The target was UPF0201 protein ENN54_02605 from Candidatus Thermoplasmatota, possibly a single domain of it.

Target sequence: MEVSISAPVSATEDPERVKSAICNLFPEAAVQAHPDRLEASAHSLDMFRELLKKQQIRDTARQVLRHARRDHHLAFALNKQAAYAGAVNFAVVGHPLGVIQVTVEAEDPEALIDWLTEI

Starting nanobody binder (numbered sequentially, like the target): QVQLQESGGGLVQSGGSLRLSCAASRNISSFQAMGWYRQAPGNQRELVASITRIGIILYVDSVKGRFTISRDIAENTVYLQMNSLNPEDTAVYYCKGIGWEGWTQNVYWGKGTQVTVSS

Folding the sequences together gives this model.
Amino acid sequence: MEVSISAPVSATEDPERVKSAICNLFPEAAVQAHPDRLEASAHSLDMFRELLKKQQIRDTARQVLRHARRDHHLAFALNKQAAYAGAVNFAVVGHPLGVIQVTVEAEDPEALIDWLTEI
Amino acid sequence: QVQLQESGGGLVQSGGSLRLSCAASRNISSFQAMGWYRQAPGNQRELVASITRIGIILYVDSVKGRFTISRDIAENTVYLQMNSLNPEDTAVYYCKGIGWEGWTQNVYWGKGTQVTVSS
């Protein structure tokens, strides 16, 4: 499983806070800074799954992820402010400061969704 | 440079308890995550428990309800309380830390402590 994470860093944002937002949800991710964004990679969603469970949002996550599923990947967006506070909140496109974009490469995305959202 | 030193391992009868300690040479409040891993002979090293900077905890299913991870930031120490031990818990237990020095991610491992559970 390959997890790719990207988040823009605007001129008015603190890149350290954007890094903290990513690492709060993906604590083992390797993060690289670029002039206008952070990129990160991880190989596990274990902590993300635990956050969905603890926040009791697995039903909502299932609905969002099923609409985001493609043949060999999932692509979804997370709210930066919620992530900085250590919470998962699925974001909509068009947020002024952008979103945390997540792409997960998987051989069986449907099985991955079931695993992530299993009670 | 960060050094991690485990202690508290030993021989215990089935059903017994042990408390492992991992003392860090630097402030653990800055670690993105810390955790315990274990390795039995002939097996790969596996996660046992992890705790993140913001206090989110993950356990592997086989230890849930029996093991408790905690930390004491003032003492720069992470603990693993292991209750209801069984022979399948026999392994070398390693402390792991993930920290940042600026924008460079570092992964630190302790040297390990042996836990042996007799039947």
């Amino acid at each position: 499983m390959e997890v790719s994470i990207s988040a823009p860093v605007s001129a008015t944002e603190d890149p350290e806070r954007v890094k903290s937002a990513i690492c709060n949800l993906f604590p083992e991710a390797a993060v690289q800074a670029h002039p206008d964004r952070l990129e990160a990679s991880a190989h596990s969603l274990d902590m993300f799954r635990e956050l969905l469970k603890k926040q009791q949002i697995r039903d909502t996550a299932r609905q969002v992820l099923r609409h985001a599923r493609r043949d060999h990947h999932l692509a979804f967006a997370l709210n930066k402010q919620a992530a900085y506070a250590g919470a998962v909140n699925f974001a909509v496109v068009g947020h002024p400061l952008g979103v945390i974009q997540v792409t997960v490469e998987a051989e069986d995305p449907e099985a991955l969704i079931d695993w992530l959202t299993e009670i | 440079q960060v050094q991690l030193q485990e202690s508290g391992g030993g021989l215990v009868q089935s059903g017994g308890s042990l408390r492992l300690s991992c003392a860090a040479s630097r402030n653990i409040s800055s670690f993105q995550a810390m955790g315990w891993y274990r390795q039995a002979p002939g097996n790969q090293r596996e996660l046992v428990a992890s705790i993140t900077r913001i206090g989110i905890i993950l356990y592997v299913d086989s230890v849930k309800g029996r093991f408790t991870i905690s930390r004491d930031i003032a003492e720069n120490t992470v603990y693993l309380q292991m209750n209801s031990l069984n022979p399948e818990d026999t392994a070398v237990y390693y402390c792991k830390g993930i920290g940042w020095e600026g924008w460079t991610q570092n992964v630190y491992w302790g040297k390990g402590t042996q836990v042996t559970v007799s039947s």

All structures and binding outcomes here were predicted by computation, and none was measured in an assay.

## Variant 1

Trp103Phe + Gln105Lys, both in the binder's CDR3, was predicted to weaken binding. Phe103 kept the tryptophan's contacts with target Pro15, Lys19, Ala33 and Leu38, but traded Glu16 for Val31. The hydrogen bond from position 105 moved from the backbone of target Ala29 to that of Glu28. Binder Tyr37 lost its own bond to Glu28, a possible source of the decline. The starting design remained the parent sequence.

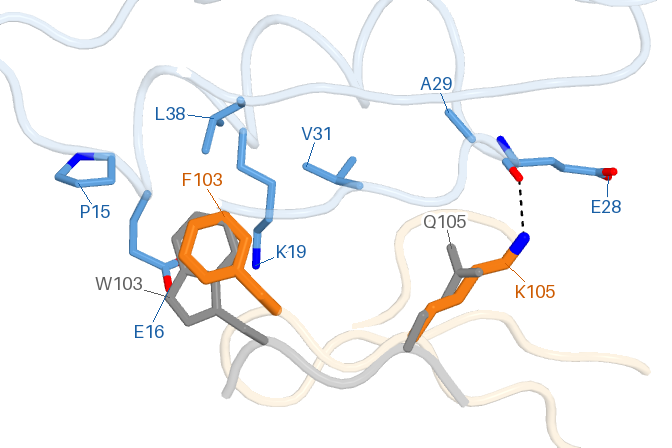
Trp103Phe + Gln105Lys near target Pro15, Lys19, Glu28 and Ala29, with old side chains gray, new ones orange and target residues blue. Dashes in these pictures mark polar contacts in a single prediction; the text follows the consensus of the predictions, so the two can differ.

## Variant 2

With Gln32Asn + Ile54Phe, computed binding went down sharply. In CDR1, the shorter Asn32 still touched target Pro27 but no longer reached Cys23. In CDR2, Phe54 extended beyond target Asn24 to Ala85 and Gly86. Either lost reach or added bulk could have been responsible, and neither swap was kept.

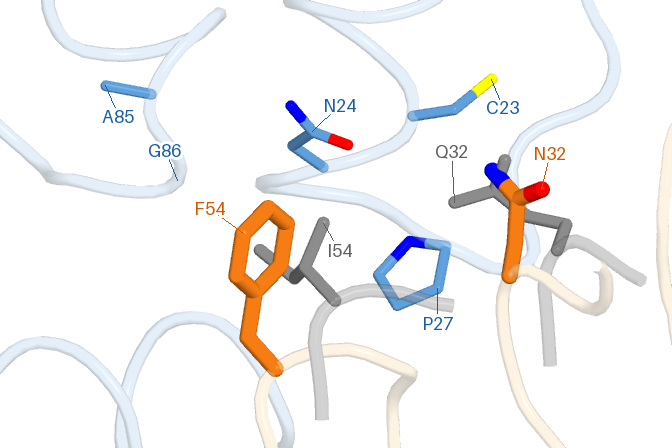
Gln32Asn + Ile54Phe beside target Cys23, Asn24, Pro27, Ala85 and Gly86.

## Variant 3

Ile54Val + Trp103Phe was predicted to impair binding severely. Valine, a carbon smaller than isoleucine, only grazed target Asn24 and Tyr84. Phe103 held target Pro15 and Ala33 but lacked the tryptophan's contacts with Glu16, Lys19 and Leu38. Shrinking both side chains probably loosened the fit, and the parent sequence stood.

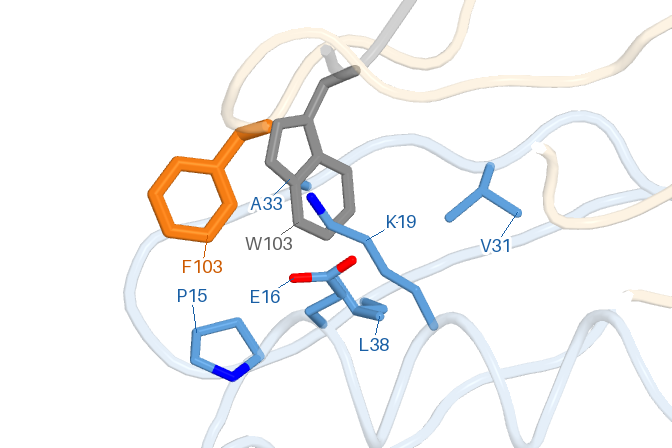
Trp103Phe among target Pro15, Glu16, Lys19, Val31, Ala33 and Leu38.

## Variant 4

Ala33Val + Gln105Lys was predicted to improve binding. In CDR1, valine rested against target Pro27, which alanine had hardly reached, plausibly filling a nonpolar gap. Lys105 again bonded to the backbone of target Glu28 in place of Ala29, and binder Ile56 gained contact with target Lys54. Both swaps entered the parent sequence, their separate contributions unresolved.

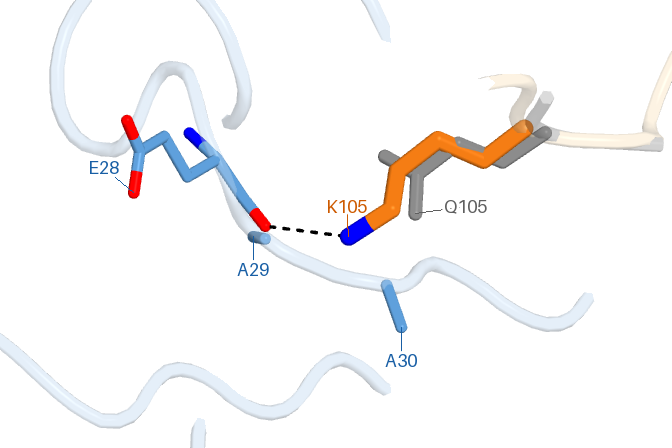
Gln105Lys beside target Glu28, Ala29 and Ala30.

## Variant 5

Computed binding fell steeply for Arg53Leu + Ile57Val in CDR2. Arg53 had hydrogen-bonded to target Asn24, whereas leucine, with no polar side-chain group, found no lasting contact. Position 57 stayed marginal, near target Glu50. Binder Gln32 picked up a bond to Asn24, but binder Trp103 lost its bond and packing with target Glu16. These polar losses may explain the drop, and the variant was discarded.

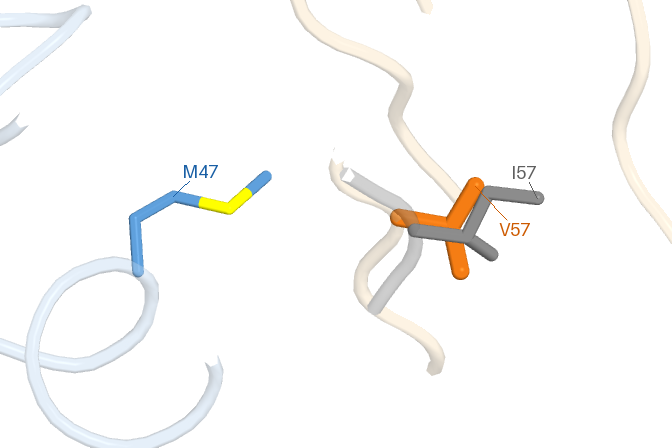
Ile57Val near target Met47.

## Variant 6

Ile54Ser + Ile56Asp + Lys105Ile was predicted to weaken binding greatly, and yielded no reliable bound structure. In the parent sequence, which was retained, Ile54 lay against target Asn24 and Gly86, Ile56 covered target Met47, Leu51 and Lys54, and Lys105 bonded to the backbone of target Glu28. Placing a carboxylate against methionine and leucine was probably costly, although the other swaps could also have contributed.

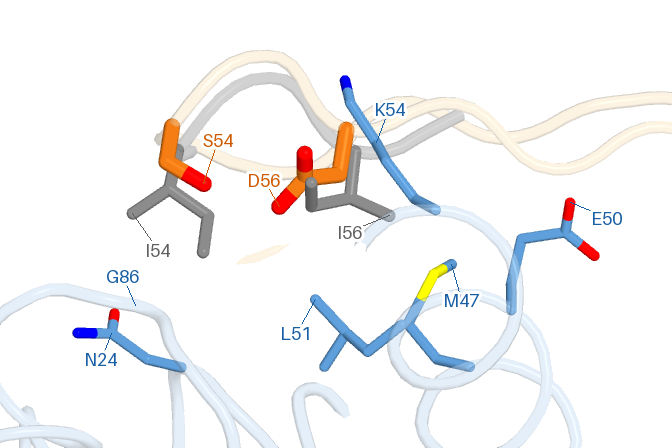
Ile54Ser + Ile56Asp, laid onto the parent sequence's pose, near target Asn24, Met47, Leu51, Lys54 and Gly86.

## Variant 7

Val33Phe + Ile54Met left computed binding essentially unchanged. Phe33 reached target Glu28 as well as Pro27, while Met54 kept target Asn24 but gave up Gly86. Both sites may tolerate these hydrophobic replacements, or a gain may have offset a loss. The parent sequence was kept.

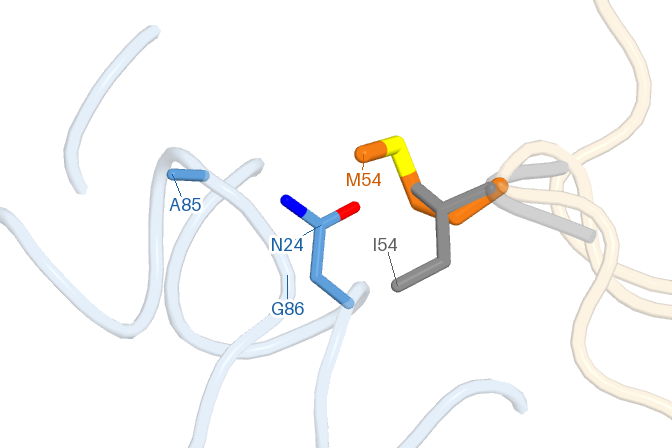
Ile54Met beside target Asn24, Ala85 and Gly86.

## Variant 8

Lys96Leu + Trp103Leu in CDR3 was predicted to impair binding heavily, and no dependable pose emerged. Lys96 had formed a salt bridge with target Glu28, which leucine cannot make. Trp103 had spanned target Pro15, Lys19, Ala33 and Leu38 and hydrogen-bonded to Glu16. The variant probably removed two anchors at once and was dropped.

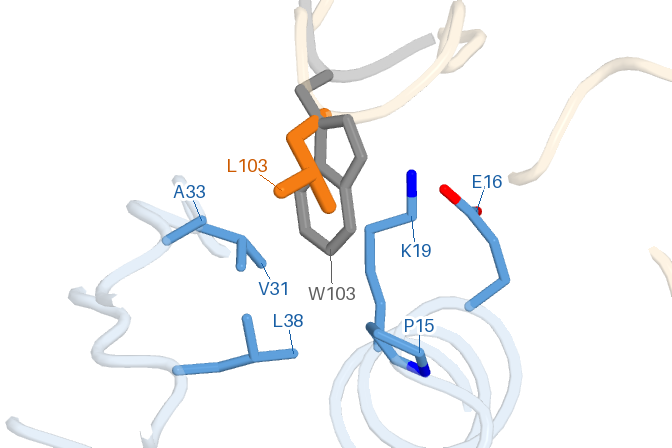
Trp103Leu among target Pro15, Glu16, Lys19, Val31, Ala33 and Leu38.

## Variant 9

For Ile56Asn + Trp103Phe, computed binding went up. Asn56 preserved packing against target Met47 and Leu51 and, while leaving Lys54, added a hydrogen bond to the Gly86 backbone. A neutral amide can satisfy a backbone group without burying a charge. Phe103 gave up target Glu16 and gained Val31. Elsewhere, binder Gln32 bonded to target Asn24 and framework Lys64 formed a salt bridge with target Glu50.

Both swaps were carried forward. Since Trp103Phe had also appeared in two weaker variants, its value may have depended on the accompanying residues.

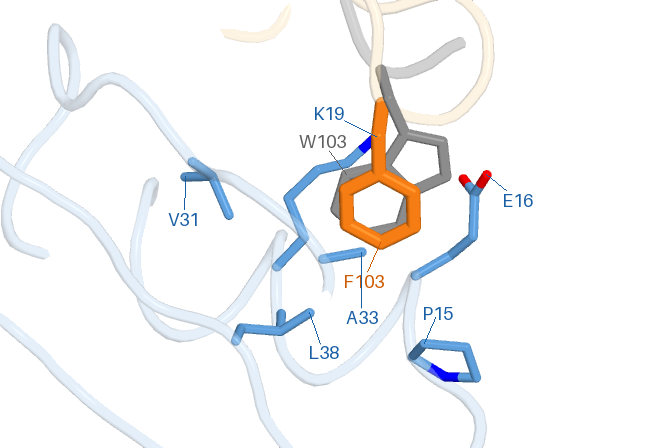
Trp103Phe within the patch of target Pro15, Glu16, Lys19, Val31, Ala33 and Leu38.

## Variant 10

Ile57Leu + Leu58Ser + Ile98Tyr was predicted to weaken binding drastically, leaving the pose uncertain. Ile57 had been peripheral, but Leu58 had lain against target Asp46 and Glu50, and Ile98 against target Glu28. Serine may have covered too little of the target helix, or tyrosine may have crowded Glu28. None of the swaps was adopted.

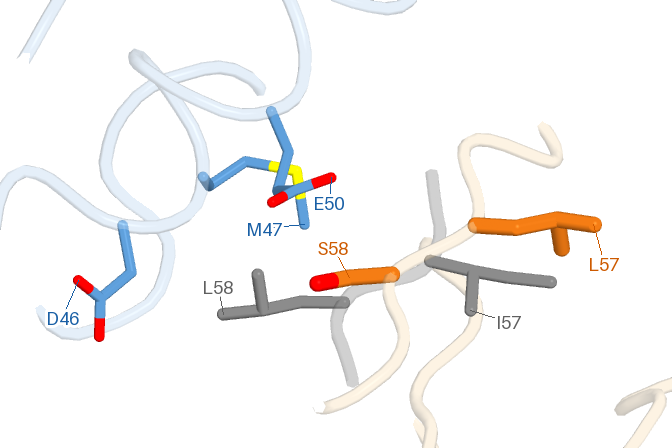
Ile57Leu + Leu58Ser near target Asp46, Met47 and Glu50.

## Variant 11

Val33Thr + Asn56Glu sent computed binding far down, with no credible complex, and was rejected. Threonine introduced a hydroxyl where valine had met the nonpolar ring of target Pro27. Glutamate brought a charge to where asparagine had touched target Met47 and Leu51 and bonded to Gly86. Together with variant 6, this suggested that position 56 accommodates acids poorly.

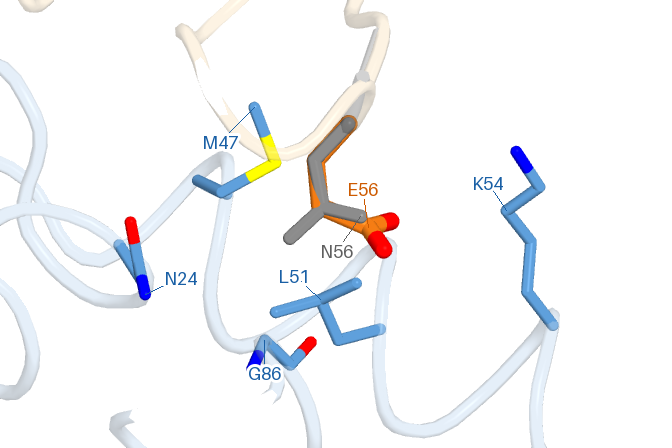
Asn56Glu, laid onto the parent sequence's pose, near target Asn24, Met47, Leu51, Lys54 and Gly86.

## Variant 12

Asn56Tyr + Ile98Phe was predicted to impair binding markedly. Tyr56 retained target Met47, Leu51 and the Gly86 backbone bond, and Phe98 still met target Glu28, so the direct contacts explained little. The larger rings may have displaced other binder residues: Ile54 left target Gly86, Lys64 lost its salt bridge, and Gln32 switched its bond from target Asn24 to the Cys23 backbone. The parent sequence was unchanged.

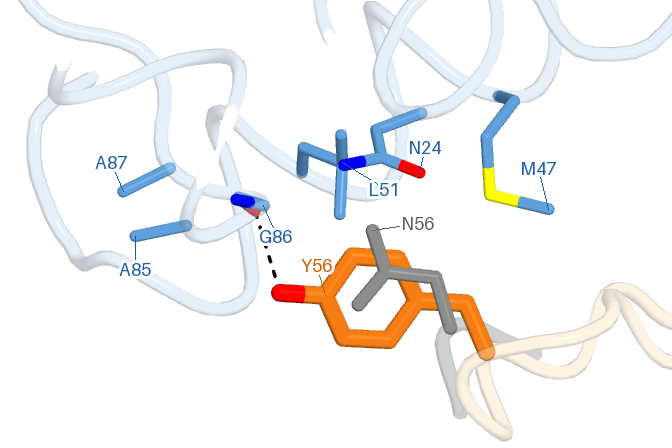
Asn56Tyr beside target Asn24, Met47, Leu51 and Gly86.

## Variant 13

Phe103Trp + Lys105Gln, which restored the starting CDR3, was predicted to weaken binding substantially. Tryptophan missed target Val31, Gln105 bonded to the backbone of target Ala29 instead of Glu28, and binder Trp100 lost target Cys23. Phe103 and Lys105 therefore stayed. As a pair they were favored here, although introducing them in variant 1 had been unfavorable, pointing to a dependence on binder Val33, Asn56 or both.

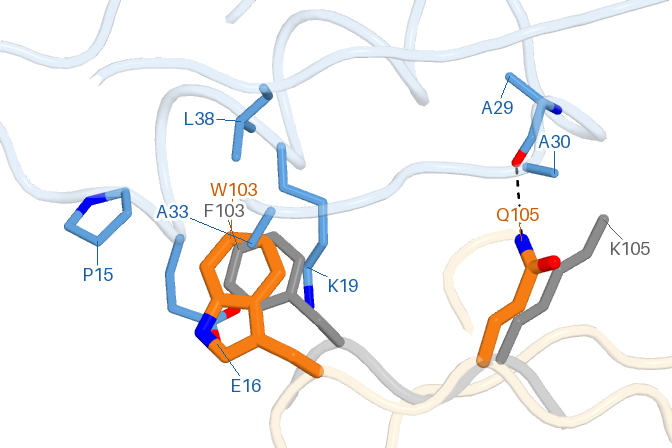
Phe103Trp + Lys105Gln near target Pro15, Lys19, Ala29, Ala33 and Leu38.

## Variant 14

Computed binding dropped sharply with Arg53Tyr + Leu58Ile + Phe103Leu, and the binder could not be placed with confidence. The swaps replaced an arginine then bonded to target Ser20, altered the branching against target Asp46 and Glu50, and removed the ring from the patch around target Val31 and Leu38. As in variant 8, leucine may have underfilled that patch. The variant was set aside.

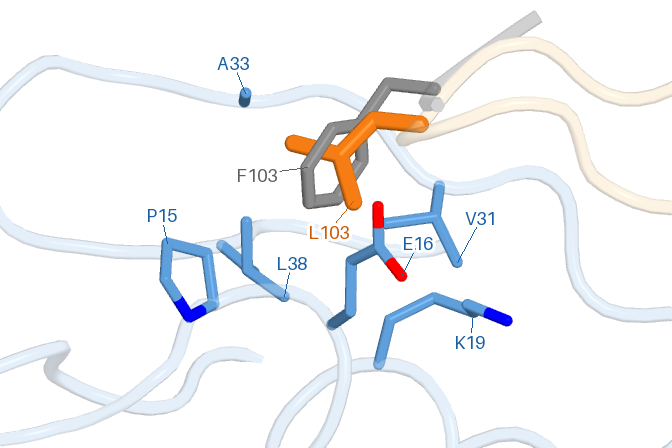
Phe103Leu among target Pro15, Lys19, Val31, Ala33 and Leu38.

## Variant 15

Ile54Leu + Leu58Ala + Ile98Met was predicted to impair binding strongly. Leu54 kept target Asn24 but lost Ala85 and Gly86, and Met98 left target Glu28 and merely brushed Pro27. Ala58 still contacted the helix at target Asp46, Met47 and Glu50. Binder Asn56 bonded to target Lys54 instead of Gly86. A new salt bridge from binder Asp61 to target Arg49 apparently failed to compensate, so the parent sequence remained.

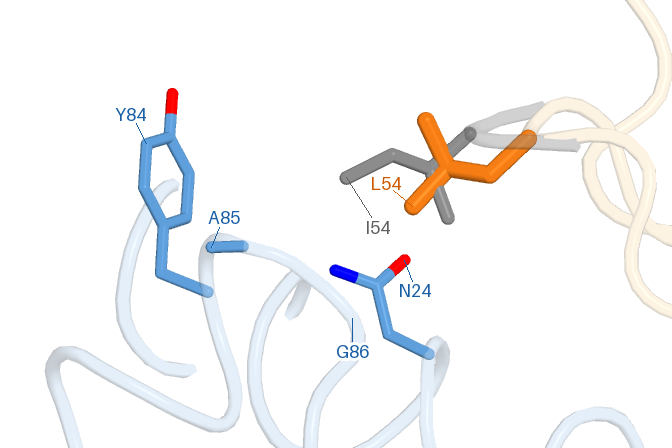
Ile54Leu beside target Asn24, Tyr84, Ala85 and Gly86.

## Variant 16

Val33Leu + Ile57Asp + Gly99Leu was predicted to strengthen binding. The longer Leu33 touched target Glu28 in addition to Pro27. Ile57 had scarcely met the target, whereas Asp57 formed a salt bridge with target Lys54 and hydrogen-bonded to it through its own backbone. Position 99 made no persistent contact before or after. Binder Gln32 and Lys105 gained bonds to the backbones of target Cys23 and Ala29, respectively. The charge pair was a plausible contributor, though untested alone, and all three swaps joined the parent sequence.

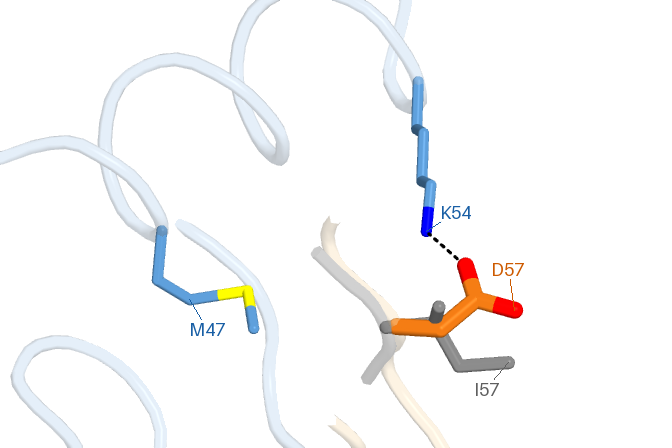
Ile57Asp near target Met47 and Lys54.

## Variant 17

Thr52Val + Leu58Phe in CDR2 made no clear difference to computed binding. Valine, similar in shape to threonine, maintained contact with target Pro27, and Phe58 covered target Asp46, Met47 and Glu50 as leucine had. Binder Gln32 lost its bond to the target Cys23 backbone. The swaps appeared tolerated but were not carried forward.

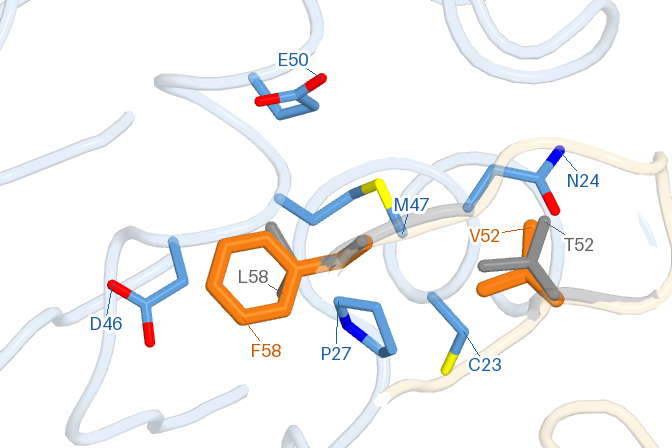
Thr52Val + Leu58Phe near target Pro27, Asp46, Met47 and Glu50.

## Variant 18

Leu33Ile + Asn56Tyr + Phe103Tyr was predicted to weaken binding considerably. Ile33 lost target Glu28, Tyr56 lost target Met47 while keeping the Gly86 bond, and Tyr103 lost target Pro15 and Glu16. Hydrogen bonds from binder Gln32, Tyr37 and Asp57 also disappeared. Such scattered losses suggested a shift across the interface, and the variant was not retained.

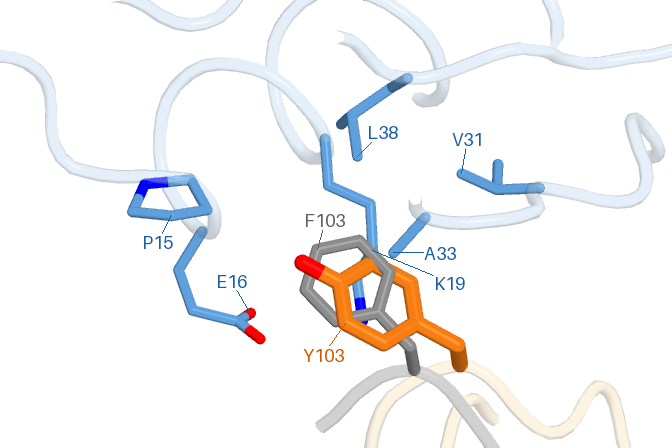
Phe103Tyr among target Pro15, Glu16, Lys19, Val31, Ala33 and Leu38.

## Variant 19

With Thr52Val + Asn56Met, computed binding went down. Val52 touched target Met47 as well as Pro27. Met56 spread over target Met47, Glu50, Leu51 and Lys54 but lacked the Gly86 bond, and binder Gln32 and Asp57 lost hydrogen bonds to target Asn24 and Lys54. Because Thr52Val had appeared tolerated in variant 17, methionine was the likelier cause. The parent sequence was retained.

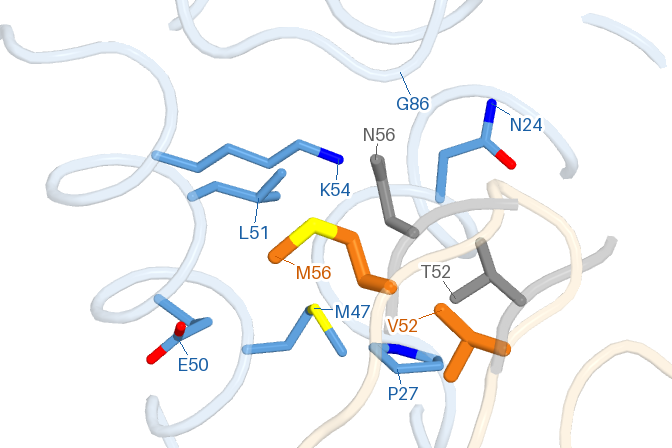
Thr52Val + Asn56Met near target Pro27, Met47, Leu51, Lys54 and Gly86.

## Design preferences of the target

Variant 16 was the best design, with a confidently modelled interface and far stronger predicted binding than the start. It carried Ala33Leu + Ile56Asn + Ile57Asp + Gly99Leu + Trp103Phe + Gln105Lys.

Final sequence: QVQLQESGGGLVQSGGSLRLSCAASRNISSFQLMGWYRQAPGNQRELVASITRIGNDLYVDSVKGRFTISRDIAENTVYLQMNSLNPEDTAVYYCKGILWEGFTKNVYWGKGTQVTVSS

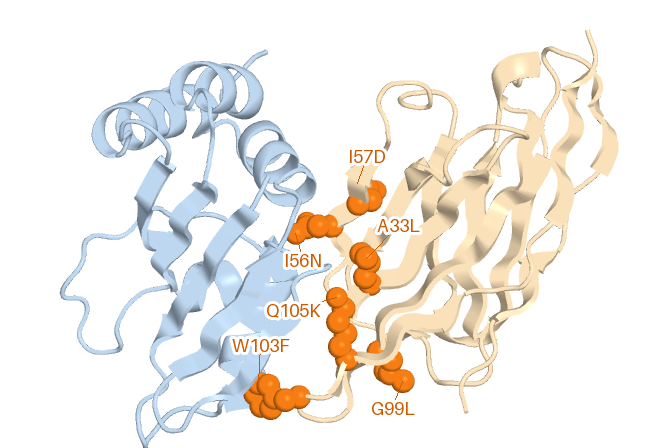
The whole final complex, with the target pale blue, the binder pale orange and side chains that differ from the start as orange spheres.

Because swaps were always combined, single-position preferences remained inferences. Around target Pro27 and Glu28, the predictions favored nonpolar packing from binder Leu33, Ile98 and the side chain of Thr52, with polar partners for Glu28: Lys96 and Tyr37, plus Lys105 for the backbone. On the patch formed by target Pro15, Lys19, Val31, Ala33 and Leu38, they favored an aromatic residue at binder position 103, phenylalanine in the final context, with Trp100 alongside.

Near target Asn24 and Gly86, the favored binder residues were Gln32 as a hydrogen-bond partner, Ile54 for packing and a small neutral amide at 56. Along the helix from target Asp46 to Lys54, they were an acid at binder 57 to pair with Lys54, leucine or phenylalanine at 58, and Lys64 opposite Glu50.

The predictions disfavored variants with an acid or tyrosine at binder position 56, leucine at 103, a small residue at 54 or 58, or a replacement of Arg53, Lys96 or Ile98. Added bulk that came with the loss of nearby hydrogen bonds generally brought no predicted gain.